# Reading an antibody interface on the RNA polymerase alpha C-terminal domain

## The target and its site

The target is an RNA polymerase alpha subunit C-terminal domain-containing protein, and the chain shown may be only one domain of it. In bacteria, this part of the polymerase helps the enzyme engage promoter DNA and activator proteins.

Target sequence: MRATLTREELFLLRTPVGNLPASRKLRRGCAQMGFRTLQEIMELGWGKLIHQQGFTYRWMNELTALLEQYQLLHLLQANPSADYR

The binder is an antibody Fv, a heavy and a light variable domain. H: marks its heavy chain and L: its light chain, while target residues carry no prefix. Numbering simply runs along each chain.

Starting design: VH: EVQLQESGPSLVKPSQTLSLTCSVTGDSVTSKSWSWIRKFPGNKLEYMGYIGILGNTYYHPSLKSRISITRDTSKNQHYLQLSSVTTEDTATYYCANTANGYWGEGTLVTVSA VL: DIVLTQSPATLSVTPGDSVSLSCRASQSIIFLLHWYQQKSHESPRLLIKYASQSMSGIPSRFSGSGSGTDFTLSINSVETEDFGMYFCQQLAGRISTFGGGTKLEIK

Predicted complex (target, then binder):
């Protein structure tokens, strides 16, 4: 069962990374790996994410900082689930 | 440099509402998520809740019926209200942004008849 | 709630000793753990974020390690200014929790 999302969390997850205050390193890594939104990253999940071609721990550190800034860290281990309405 | 300062009463009677202010300098209150954390006698820390960048709030389930966190962008402040206090709410109260390690000085609030 | 258990509750040492403080989580938190120092009459000071990333200005004698459920804060050659309380905080749950703390005191 995936975590239930609030309306605010869903909005943030669907916002393109380019429209968030993401660092240059975070943006570049997302582009290299083909991630447009945080939702795509969270749906892949931690276990598969660390095996993505282009993954680096420096990129992961930037992702983690952005997720904490928006109170989204709890979604890192669990795929977002929810009522996406 | 970001600085946080708590203010409010140091003594509150049981059944009253505890109201605290966190004044933020060096940053906008809307640019970060802000949390309230309290430390009980005996050094136990409890994360009470936060107000996020979008104005969204989340509260510790044990406090959900009694807690409110709000903010005022014109004053660059955020606030804690905790209703129906008991002596078990005696603690040092901190406002914080834990992602960046920003903590206020803390304010001791004693709940006593 | 995710419970963090810190051990030992008190650690008595002589300046110059090297020590390790333990924080164990009730479930995996991957690497989402902060370490704090809190001295008497001071606010918590963030030492280590995300298990192992030292904050700017933190002496190099402090280091963090671990992942999953078992985390360690190491202090190589304790100095007199290091005595005080140490707390871990998990950031993996929707609501954060803290460990009960370890008091580092002079022997």
């Amino acid at each position: 069962m995936r975590a239930t999302l609030t309306r605010e969390e869903l909005f943030l997850l669907r916002t393109p990374v380019g429209n968030l205050p993401a660092s240059r390193k975070l943006r570049r890594g997302c582009a290299q790996m083909g991630f447009r939104t945080l939702q795509e990253i969270m749906e892949l999940g931690w276990g598969k994410l660390i095996h993505q071609q282009g993954f680096t721990y420096r990129w992961m550190n930037e992702l983690t900082a952005l997720l904490e800034q928006y109170q989204l860290l709890h979604l890192l281990q669990a795929n977002p689930s929810a009522d996406y309405r | 440099e970001v600085q946080l300062q708590e203010s409010g009463p140091s003594l509150v009677k049981p059944s009253q509402t505890l109201s605290l202010t966190c004044s933020v300098t060096g940053d906008s209150v809307t640019s970060k998520s802000w949390s309230w954390i309290r430390k009980f006698p005996g050094n136990k820390l409890e994360y009470m809740g936060y107000i996020g960048i979008l104005g969204n709030t989340y509260y510790h389930p044990s406090l959900k019926s009694r807690i409110s966190i709000t903010r005022d962008t014109s004053k660059n402040q955020h606030y804690l209200q905790l209703s129906s206090v008991t002596t078990e709410d005696t603690a040092t109260y901190y406002c914080a942004n834990t992602a960046n390690g920003y903590w206020g000085e803390g304010t001791l609030v004693t709940v006593s008849a | 709630d995710i419970v963090l258990t810190q051990s030992p509750a008190t650690l008595s040492v002589t300046p110059g000793d090297s020590v390790s403080l333990s924080c164990r989580a009730s479930q995996s938190i991957i690497f989402l753990l902060h370490w704090y120092q809190q001295k008497s009459h001071e606010s918590p000071r963030l030492l280590i974020k995300y298990a192992s990333q030292s904050m700017s200005g933190i002496p190099s004698r402090f280091s963090g390690s671990g992942s999953g459920t078992d985390f360690t804060l190491s202090i190589n050659s304790v100095e007199t200014e290091d005595f005080g309380m140490y707390f871990c905080q998990q950031l993996a749950g929707r609501i954060s929790t803290f460990g009960g703390g370890t008091k580092l005191e002079i022997k």

Every structure and every binding outcome here comes from a prediction model; nothing has been measured in an assay.

The site is mostly helical. W46, I50, M60, L73 and L76 offer a nonpolar surface, with Y57, T64 and Q77 close by. E8, E9 and E68 bring negative charge, and Q69, Y70 and Q71 form a more polar edge. In the starting design, the light chain's CDR-L1 covers the nonpolar surface, CDR-H2 lies over Q69 to Q71 and E8, and CDR-H3 meets E68.

This design is our first template. Each candidate carries its mutations together, so we judge them together.

## CDR-L1 and the heavy-chain loops

Q: Does H:S31Y in CDR-H1, together with L:I29N in CDR-L1, do anything to binding at all?

A: Yes, it is predicted to weaken it greatly, and the template stays. Before the change, H:S31 only grazes Q69 and L:I29 only grazes Q77. Afterwards the model cannot settle on a placement, so there are no new contacts to read. Asparagine is more polar than isoleucine and may suit this loop less well, but the old contacts are too slight to explain so large a drop.

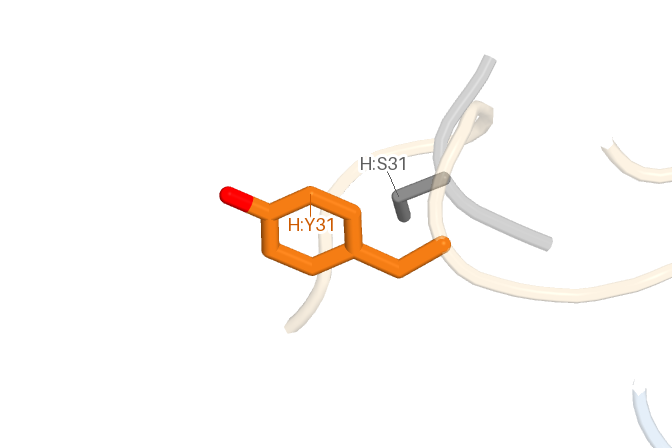
Close-up of H:S31Y, with the old side chain in gray and the new one in orange; target residues would be blue, but none is close enough to be drawn. These views use one predicted model apiece and draw its polar contacts as dashes; some don't hold up in repeat predictions, and the text doesn't count them.

Q: Characterise the effect of H:A99W in CDR-H3 with L:I30H and L:L32Y in CDR-L1 on binding to the target.

A: Unfavourable: binding is predicted to suffer badly, so the template is kept. H:W99 still packs against E68 but loses the backbone H-bond that H:A99 makes there. L:H30 keeps W46 and gives up L76 and Q77. L:Y32 gains T64, including an H-bond, and holds L73 but not L76. The whole pose shifts, and L:S28 loses its backbone H-bond to Q77. One likely factor is that histidine is more polar than the isoleucine it replaces on a nonpolar surface.

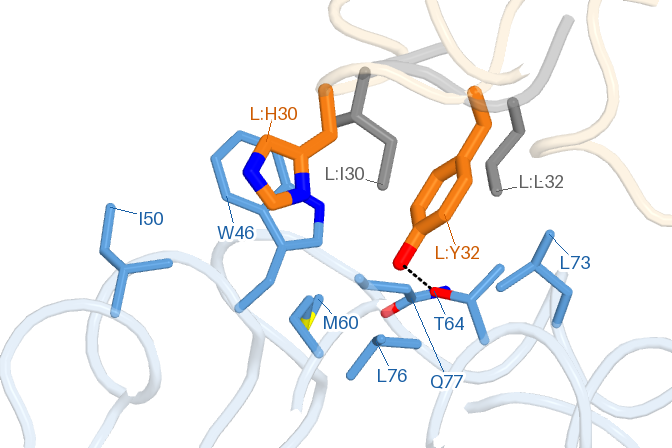
Close-up of L:L32Y and L:I30H, with W46, I50, M60, T64, L73, L76 and Q77 of the target.

Q: Is the candidate with H:L54F in CDR-H2, L:I30E in CDR-L1 and L:G93N in CDR-L3 a stronger binder than the template?

A: No, it is predicted to be much weaker, and the template holds. In the template, H:L54 packs against E8, F11 and L12, L:I30 against W46, L76 and Q77, and L:G93 lightly meets H74. The model finds no dependable pose for the candidate. Glutamate probably fares poorly at L:30 because it sets a charge against W46 and L76.

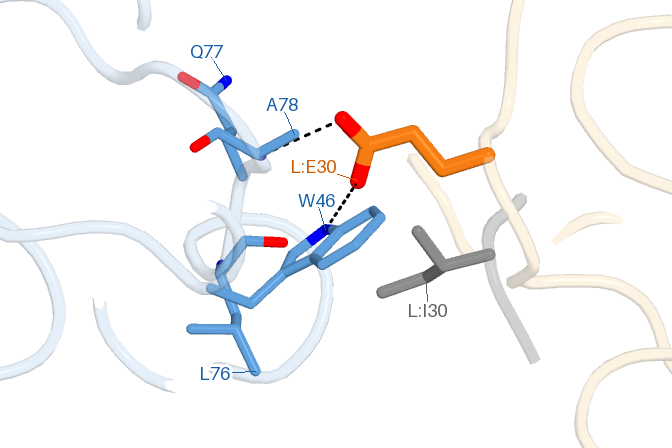
Close-up of L:I30E, with W46, L76, Q77 and A78 of the target.

Q: Do H:I53V and H:N56T, both in CDR-H2, with L:L91S in CDR-L3, do anything to binding at all?

A: Not really; the prediction is neutral, and the template is not replaced. H:V53 keeps Y70, leaves Q69 and gains a backbone H-bond to E8. H:T56 adds T6 and H-bonds to E8. L:S91 gives up most of the leucine's packing on E68 and L73. Elsewhere, L:K49 gains a salt bridge with E68, while H:A99 and L:S28 lose backbone H-bonds to E68 and Q77. These gains and losses may roughly cancel.

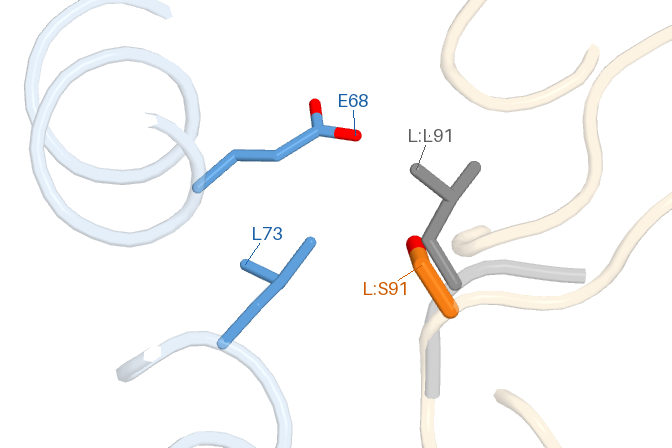
Close-up of L:L91S, with E68 and L73 of the target.

Q: Characterise the effect of H:Y50A in CDR-H2, L:F31Q in CDR-L1 and L:Y50F in CDR-L2 on binding to the target.

A: Unfavourable: a large loss of binding is predicted, and the template stands. It has H:Y50 packing against Q71, L:F31 against W46, M60 and T64, and L:Y50 against T64 and E68, with an H-bond to E68. The candidate gives no reliable pose. Part of the trouble may be glutamine's polar side chain, a poor stand-in for phenylalanine beside W46 and M60.

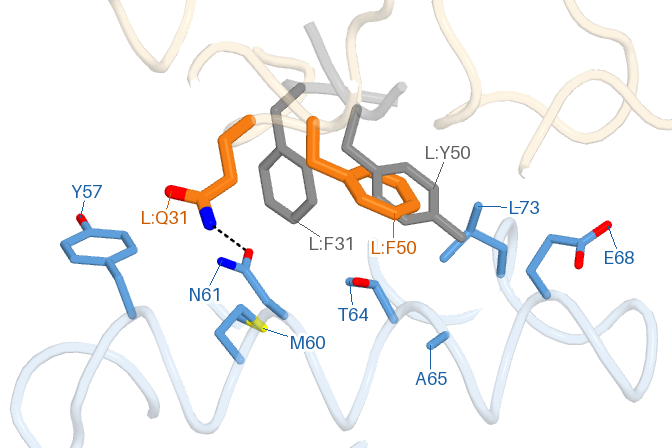
Close-up of L:F31Q and L:Y50F, with Y57, M60, N61, T64, A65, E68 and L73 of the target.

## CDR-H3 and CDR-L1 over the helices

Q: Is the candidate with H:A99Q in CDR-H3 and L:L32W in CDR-L1 a stronger binder than the template?

A: Yes, it is predicted to be stronger, and both mutations carry forward into a new template. The side chain of H:Q99 H-bonds to the backbone of A65 and Q69 and packs against E68 and Q69, replacing alanine's backbone H-bond to E68. L:W32 keeps L73 and L76, adds T64 and Q77, and H-bonds to T64. Some neighbours give ground: L:I30 leaves L76, L:F31 leaves W46 and L:L91 leaves L73. Tryptophan's broad aromatic surface probably covers more of the site than leucine does, and it keeps L76, which tyrosine loses here.

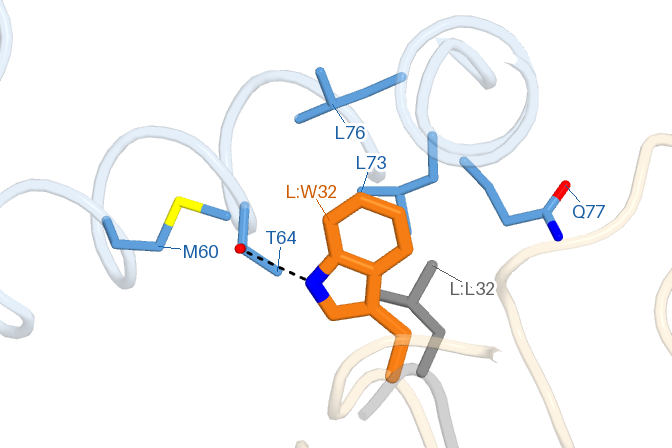
Close-up of L:L32W, with M60, T64, L73, L76 and Q77 of the target.

Q: Does L:S28H in CDR-L1, with L:A92L in CDR-L3, do anything to binding at all?

A: Yes, it is predicted to weaken it greatly, and the template is unchanged. L:H28 packs against W46 but loses the backbone H-bond to Q77. L:L92 moves from Q77 to L73 and forms a backbone-to-backbone H-bond with H74, while L:L91 loses E68. New contacts do not rescue the candidate. Both new side chains are bulkier than the old ones, so crowding is a possible cause.

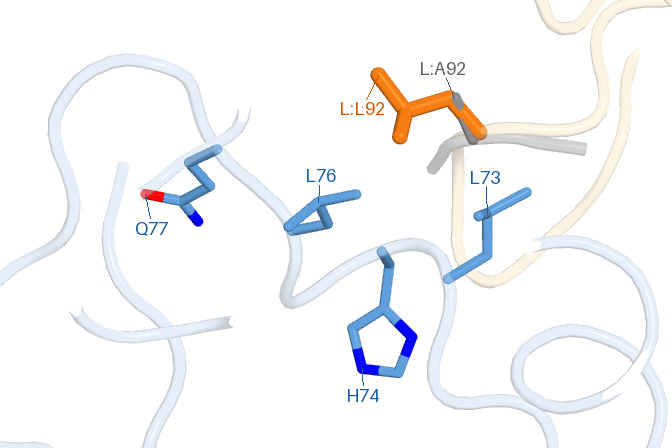
Close-up of L:A92L, with L73, H74, L76 and Q77 of the target.

Q: Characterise the effect of H:Q99H in CDR-H3, with L:S28G and L:I30L in CDR-L1, on binding to the target.

A: Favourable: binding is predicted to improve, and all three mutations join the template alongside L:W32. H:H99 keeps E68 but loses glutamine's H-bonds to A65 and Q69. L:G28 retains the backbone H-bond to Q77. L:L30 holds W46 and adds I50 and M60. Elsewhere, H:I53 gains a backbone H-bond to Q71, while H:S33 loses its H-bond there, H:N56 leaves E8 and L:W32 no longer packs against T64. The likeliest help is leucine's nonpolar side chain meeting more of the nonpolar surface.

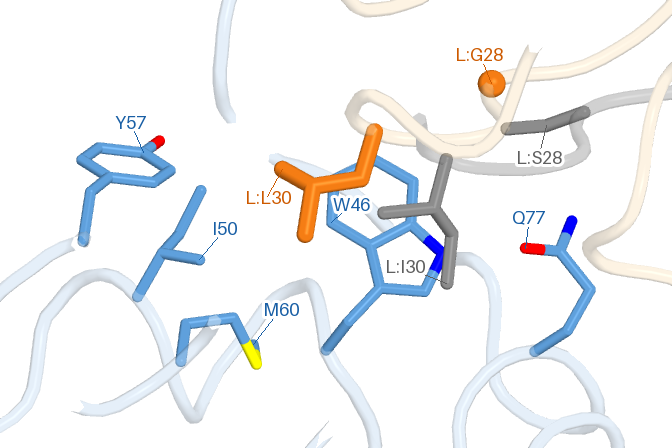
Close-up of L:I30L and L:S28G, with W46, I50, Y57, M60 and Q77 of the target.

## CDR-H2 and CDR-L1, from Q71 to W46

Q: Is the candidate with H:L54R in CDR-H2 and L:L30G and L:F31M in CDR-L1 a stronger binder than the template?

A: No, it is predicted to be far weaker, and the template remains. There, H:L54 has only light contact with E8, L12 and Y70, but L:L30 packs against W46, I50 and M60, and L:F31 against Y57 and M60. The candidate has no trustworthy pose. Glycine has no side chain with which to replace leucine's packing, which may account for part of the loss.

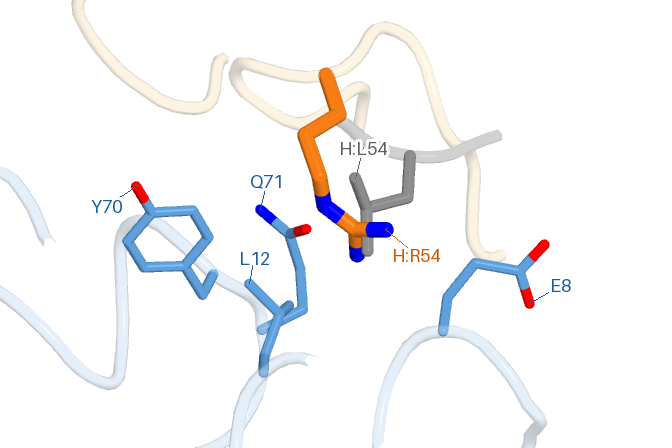
Close-up of H:L54R, with E8, L12, Y70 and Q71 of the target.

Q: Does H:G52S in CDR-H2, with L:I29L in CDR-L1, do anything to binding at all?

A: Yes, it is predicted to weaken it greatly, so neither mutation is kept. H:S52 touches Q71 as lightly as glycine does, and L:L29 loses isoleucine's slight contact with W46 and Q77. H:S33 gains an H-bond to Q71 and L:W32 packs against T64 again, while H:I53 loses its backbone H-bond to Q71. These modest exchanges do not explain the size of the loss.

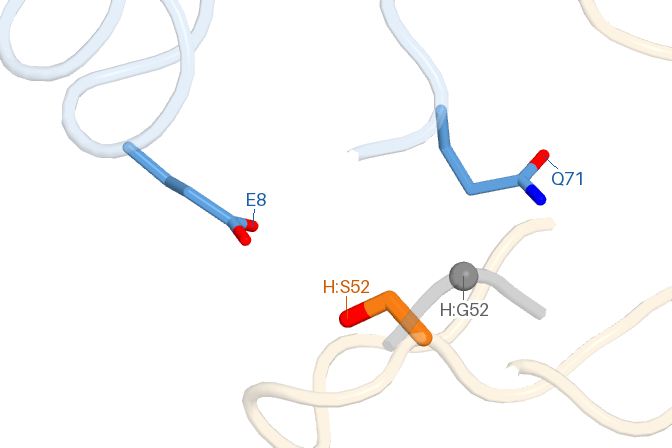
Close-up of H:G52S, with E8 and Q71 of the target.

Q: Characterise the effect of H:Y50F in CDR-H2 with L:G28Y in CDR-L1 on binding to the target.

A: Unfavourable: binding is predicted to suffer severely, and the template stays. H:F50 still packs against Q71, but L:Y28 loses the backbone H-bond to Q77 and finds no lasting contact. H:I53 loses its backbone H-bond to Q71, and L:L30 leaves I50. Gains appear too: H:S33 H-bonds to Q71, H:H99 reaches A65 and L:F31 packs against T64. Tyrosine is far larger than glycine, and may not fit comfortably at L:28.

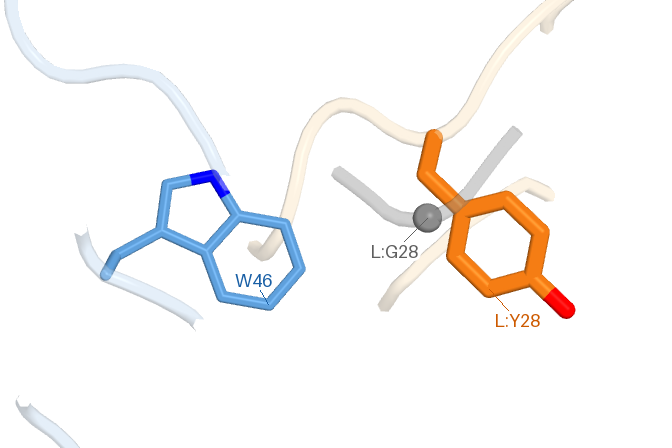
Close-up of L:G28Y, with W46 of the target.

Q: Is the candidate with H:S33N in CDR-H1, H:G52S in CDR-H2 and L:G93L in CDR-L3 a stronger binder than the template?

A: No, the prediction is much weaker, and the template is retained. H:N33 still packs against Q71, H:S52 still grazes it, and L:L93 lightly meets H74 and Q77. Around them, H:Y50 stops packing against Q71, and H:I53 loses both Q69 and its backbone H-bond to Q71. L:F31 gains T64, L:Y50 an H-bond to E68 and L:R94 one to H74. All three new side chains are larger, and their bulk may disturb the heavy chain's hold near Q71.

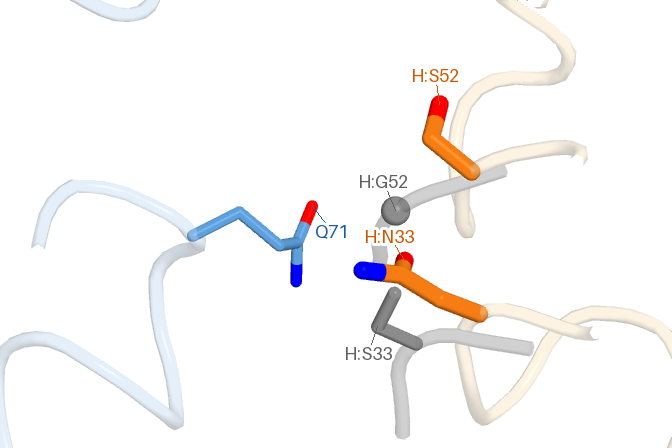
Close-up of H:S33N and H:G52S, with Q71 of the target.

Q: Does H:L54P in CDR-H2, with L:L30P in CDR-L1, do anything to binding at all?

A: Yes, it is predicted to weaken it greatly, and the template is kept. H:P54 loses leucine's light contacts with E8, L12 and Y70. L:P30 keeps W46 but gives up I50 and M60. H:S33 gains an H-bond to Q71 as H:I53 loses its backbone one. Proline is nonpolar, but smaller and more rigid than leucine, which may limit its reach across this surface.

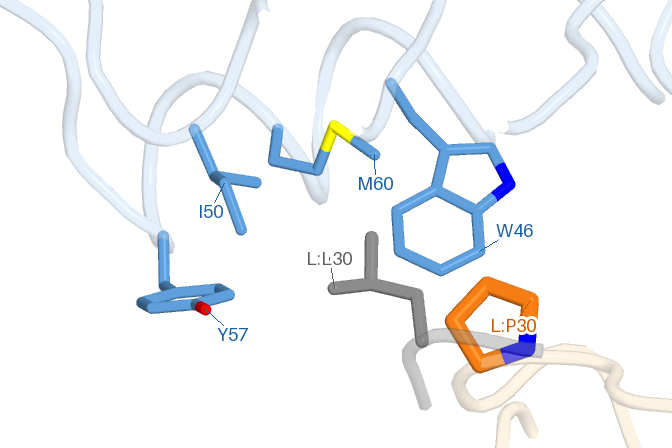
Close-up of L:L30P, with W46, I50, Y57 and M60 of the target.

## CDR-L3, CDR-L1 and the edges at H74, Q71 and Q77

Q: Characterise the effect of H:I53L in CDR-H2 with L:R94D in CDR-L3 on binding to the target.

A: Unfavourable: a large loss is predicted, and the template stands. In it, H:I53 packs against Q69 and Y70 with a backbone H-bond to Q71, and L:R94 packs against H74. The candidate yields no pose to rely on. Aspartate swaps a positive charge for a negative one in a neighbourhood that includes the acidic E9, so repulsion is a plausible contributor.

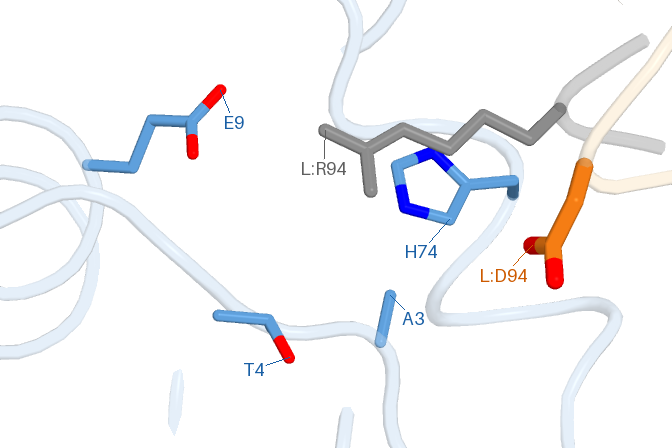
Close-up of L:R94D, the variant laid onto the earlier design's pose, with A3, T4, E9 and H74 of the target.

Q: Is the candidate with L:L30Y in CDR-L1 and L:R94T in CDR-L3 a stronger binder than the template?

A: No, it is predicted to be far weaker, and the template does not change. What is at stake is leucine's packing on W46, I50 and M60, and arginine's on H74. Again the model offers no convincing pose. Threonine is shorter than arginine and uncharged, so it probably cannot take over the same role.

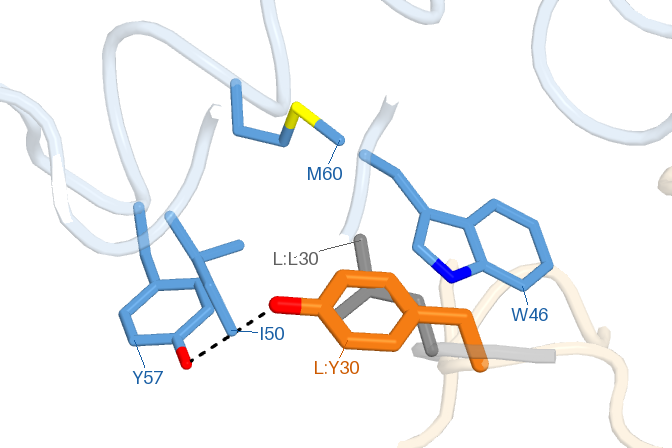
Close-up of L:L30Y, with W46, I50, Y57 and M60 of the target.

Q: Does H:S33I in CDR-H1, with L:Q27N in CDR-L1, do anything to binding at all?

A: Yes, it is predicted to weaken it, though less drastically than many changes above; the template stays. H:I33 keeps Q71 and adds Q69, and H:H99 gains an H-bond to E68. Against that, L:N27 loses glutamine's H-bond to Q77, and H:I53 loses its backbone H-bond to Q71. Asparagine is shorter than glutamine, and may fall short of Q77.

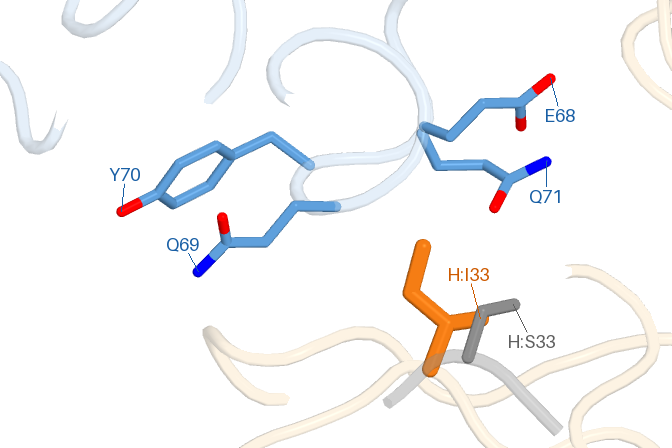
Close-up of H:S33I, with E68, Q69, Y70 and Q71 of the target.

Q: Characterise the effect of H:Y50F in CDR-H2 with L:F31K in CDR-L1 on binding to the target.

A: Unfavourable: binding is predicted to suffer badly, and the template is untouched. It has H:Y50 against Q71 and L:F31 against Y57 and M60; the candidate has no pose firm enough to interpret. Lysine trades an aromatic ring for a charged, flexible chain, which probably suits Y57 and M60 poorly.

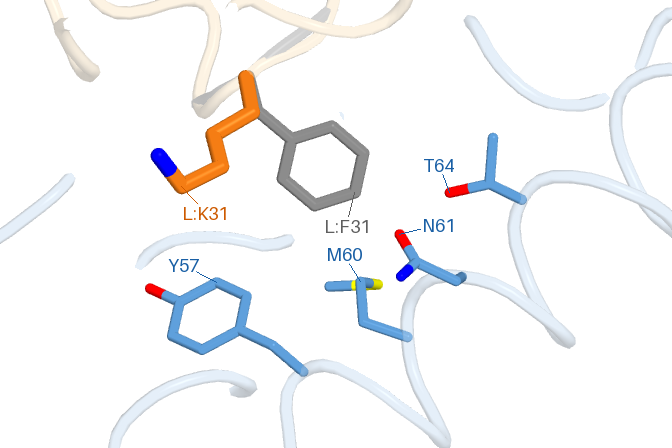
Close-up of L:F31K, the variant laid onto the earlier design's pose, with Y57, M60, N61 and T64 of the target.

## The whole complex

The best design overall is therefore the template formed by H:Q99H, L:S28G and L:I30L on top of L:L32W. Relative to the start it carries H:A99H, L:S28G, L:I30L and L:L32W, and it is predicted to bind far better.

Final design: VH: EVQLQESGPSLVKPSQTLSLTCSVTGDSVTSKSWSWIRKFPGNKLEYMGYIGILGNTYYHPSLKSRISITRDTSKNQHYLQLSSVTTEDTATYYCANTHNGYWGEGTLVTVSA VL: DIVLTQSPATLSVTPGDSVSLSCRASQGILFWLHWYQQKSHESPRLLIKYASQSMSGIPSRFSGSGSGTDFTLSINSVETEDFGMYFCQQLAGRISTFGGGTKLEIK

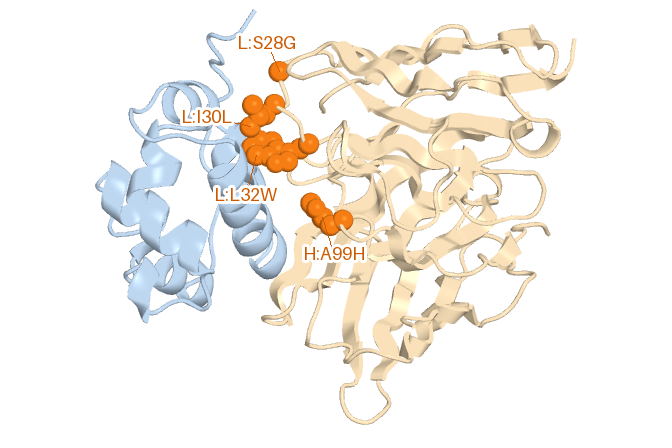
The whole final complex, with the target in pale blue, the binder in pale orange and the side chains that differ from the start as orange spheres.

## What this target wants from a binder

The predictions favor a nonpolar CDR-L1 over the helices. At L:30, leucine appears in the best design, meeting W46, I50 and M60; candidates with histidine, glutamate, glycine, proline or tyrosine there all fare much worse. At L:32, tryptophan is favored, covering W46, L73 and L76 with an H-bond to T64. At L:31, phenylalanine is the safe choice against Y57 and M60, since candidates with glutamine, methionine or lysine all fall far behind.

L:28 seems to want something small that leaves the backbone H-bond to Q77 in place: glycine is favored, and histidine and tyrosine are not. Beside it, L:Q27 is worth keeping for its own H-bond to Q77. At L:94, arginine is favored over aspartate or threonine near H74 and E9.

On the heavy chain, the predictions favor keeping H:Y50, H:G52 and H:S33 around Q71. Phenylalanine at H:50 sits in two poor candidates, although the contacts do not show what the tyrosine adds. H:I53 tolerates valine in one neutral candidate, while leucine appears in a poor one. At H:99, facing E68, glutamine and then histidine accompany the gains, whereas tryptophan accompanies a loss.

What to avoid, then, is charge or lost packing on the nonpolar surface, bulk at L:28, and loss of the positive charge at L:94. Because every candidate combines mutations, each of these single-position lessons is a well-supported guess, not an isolated result.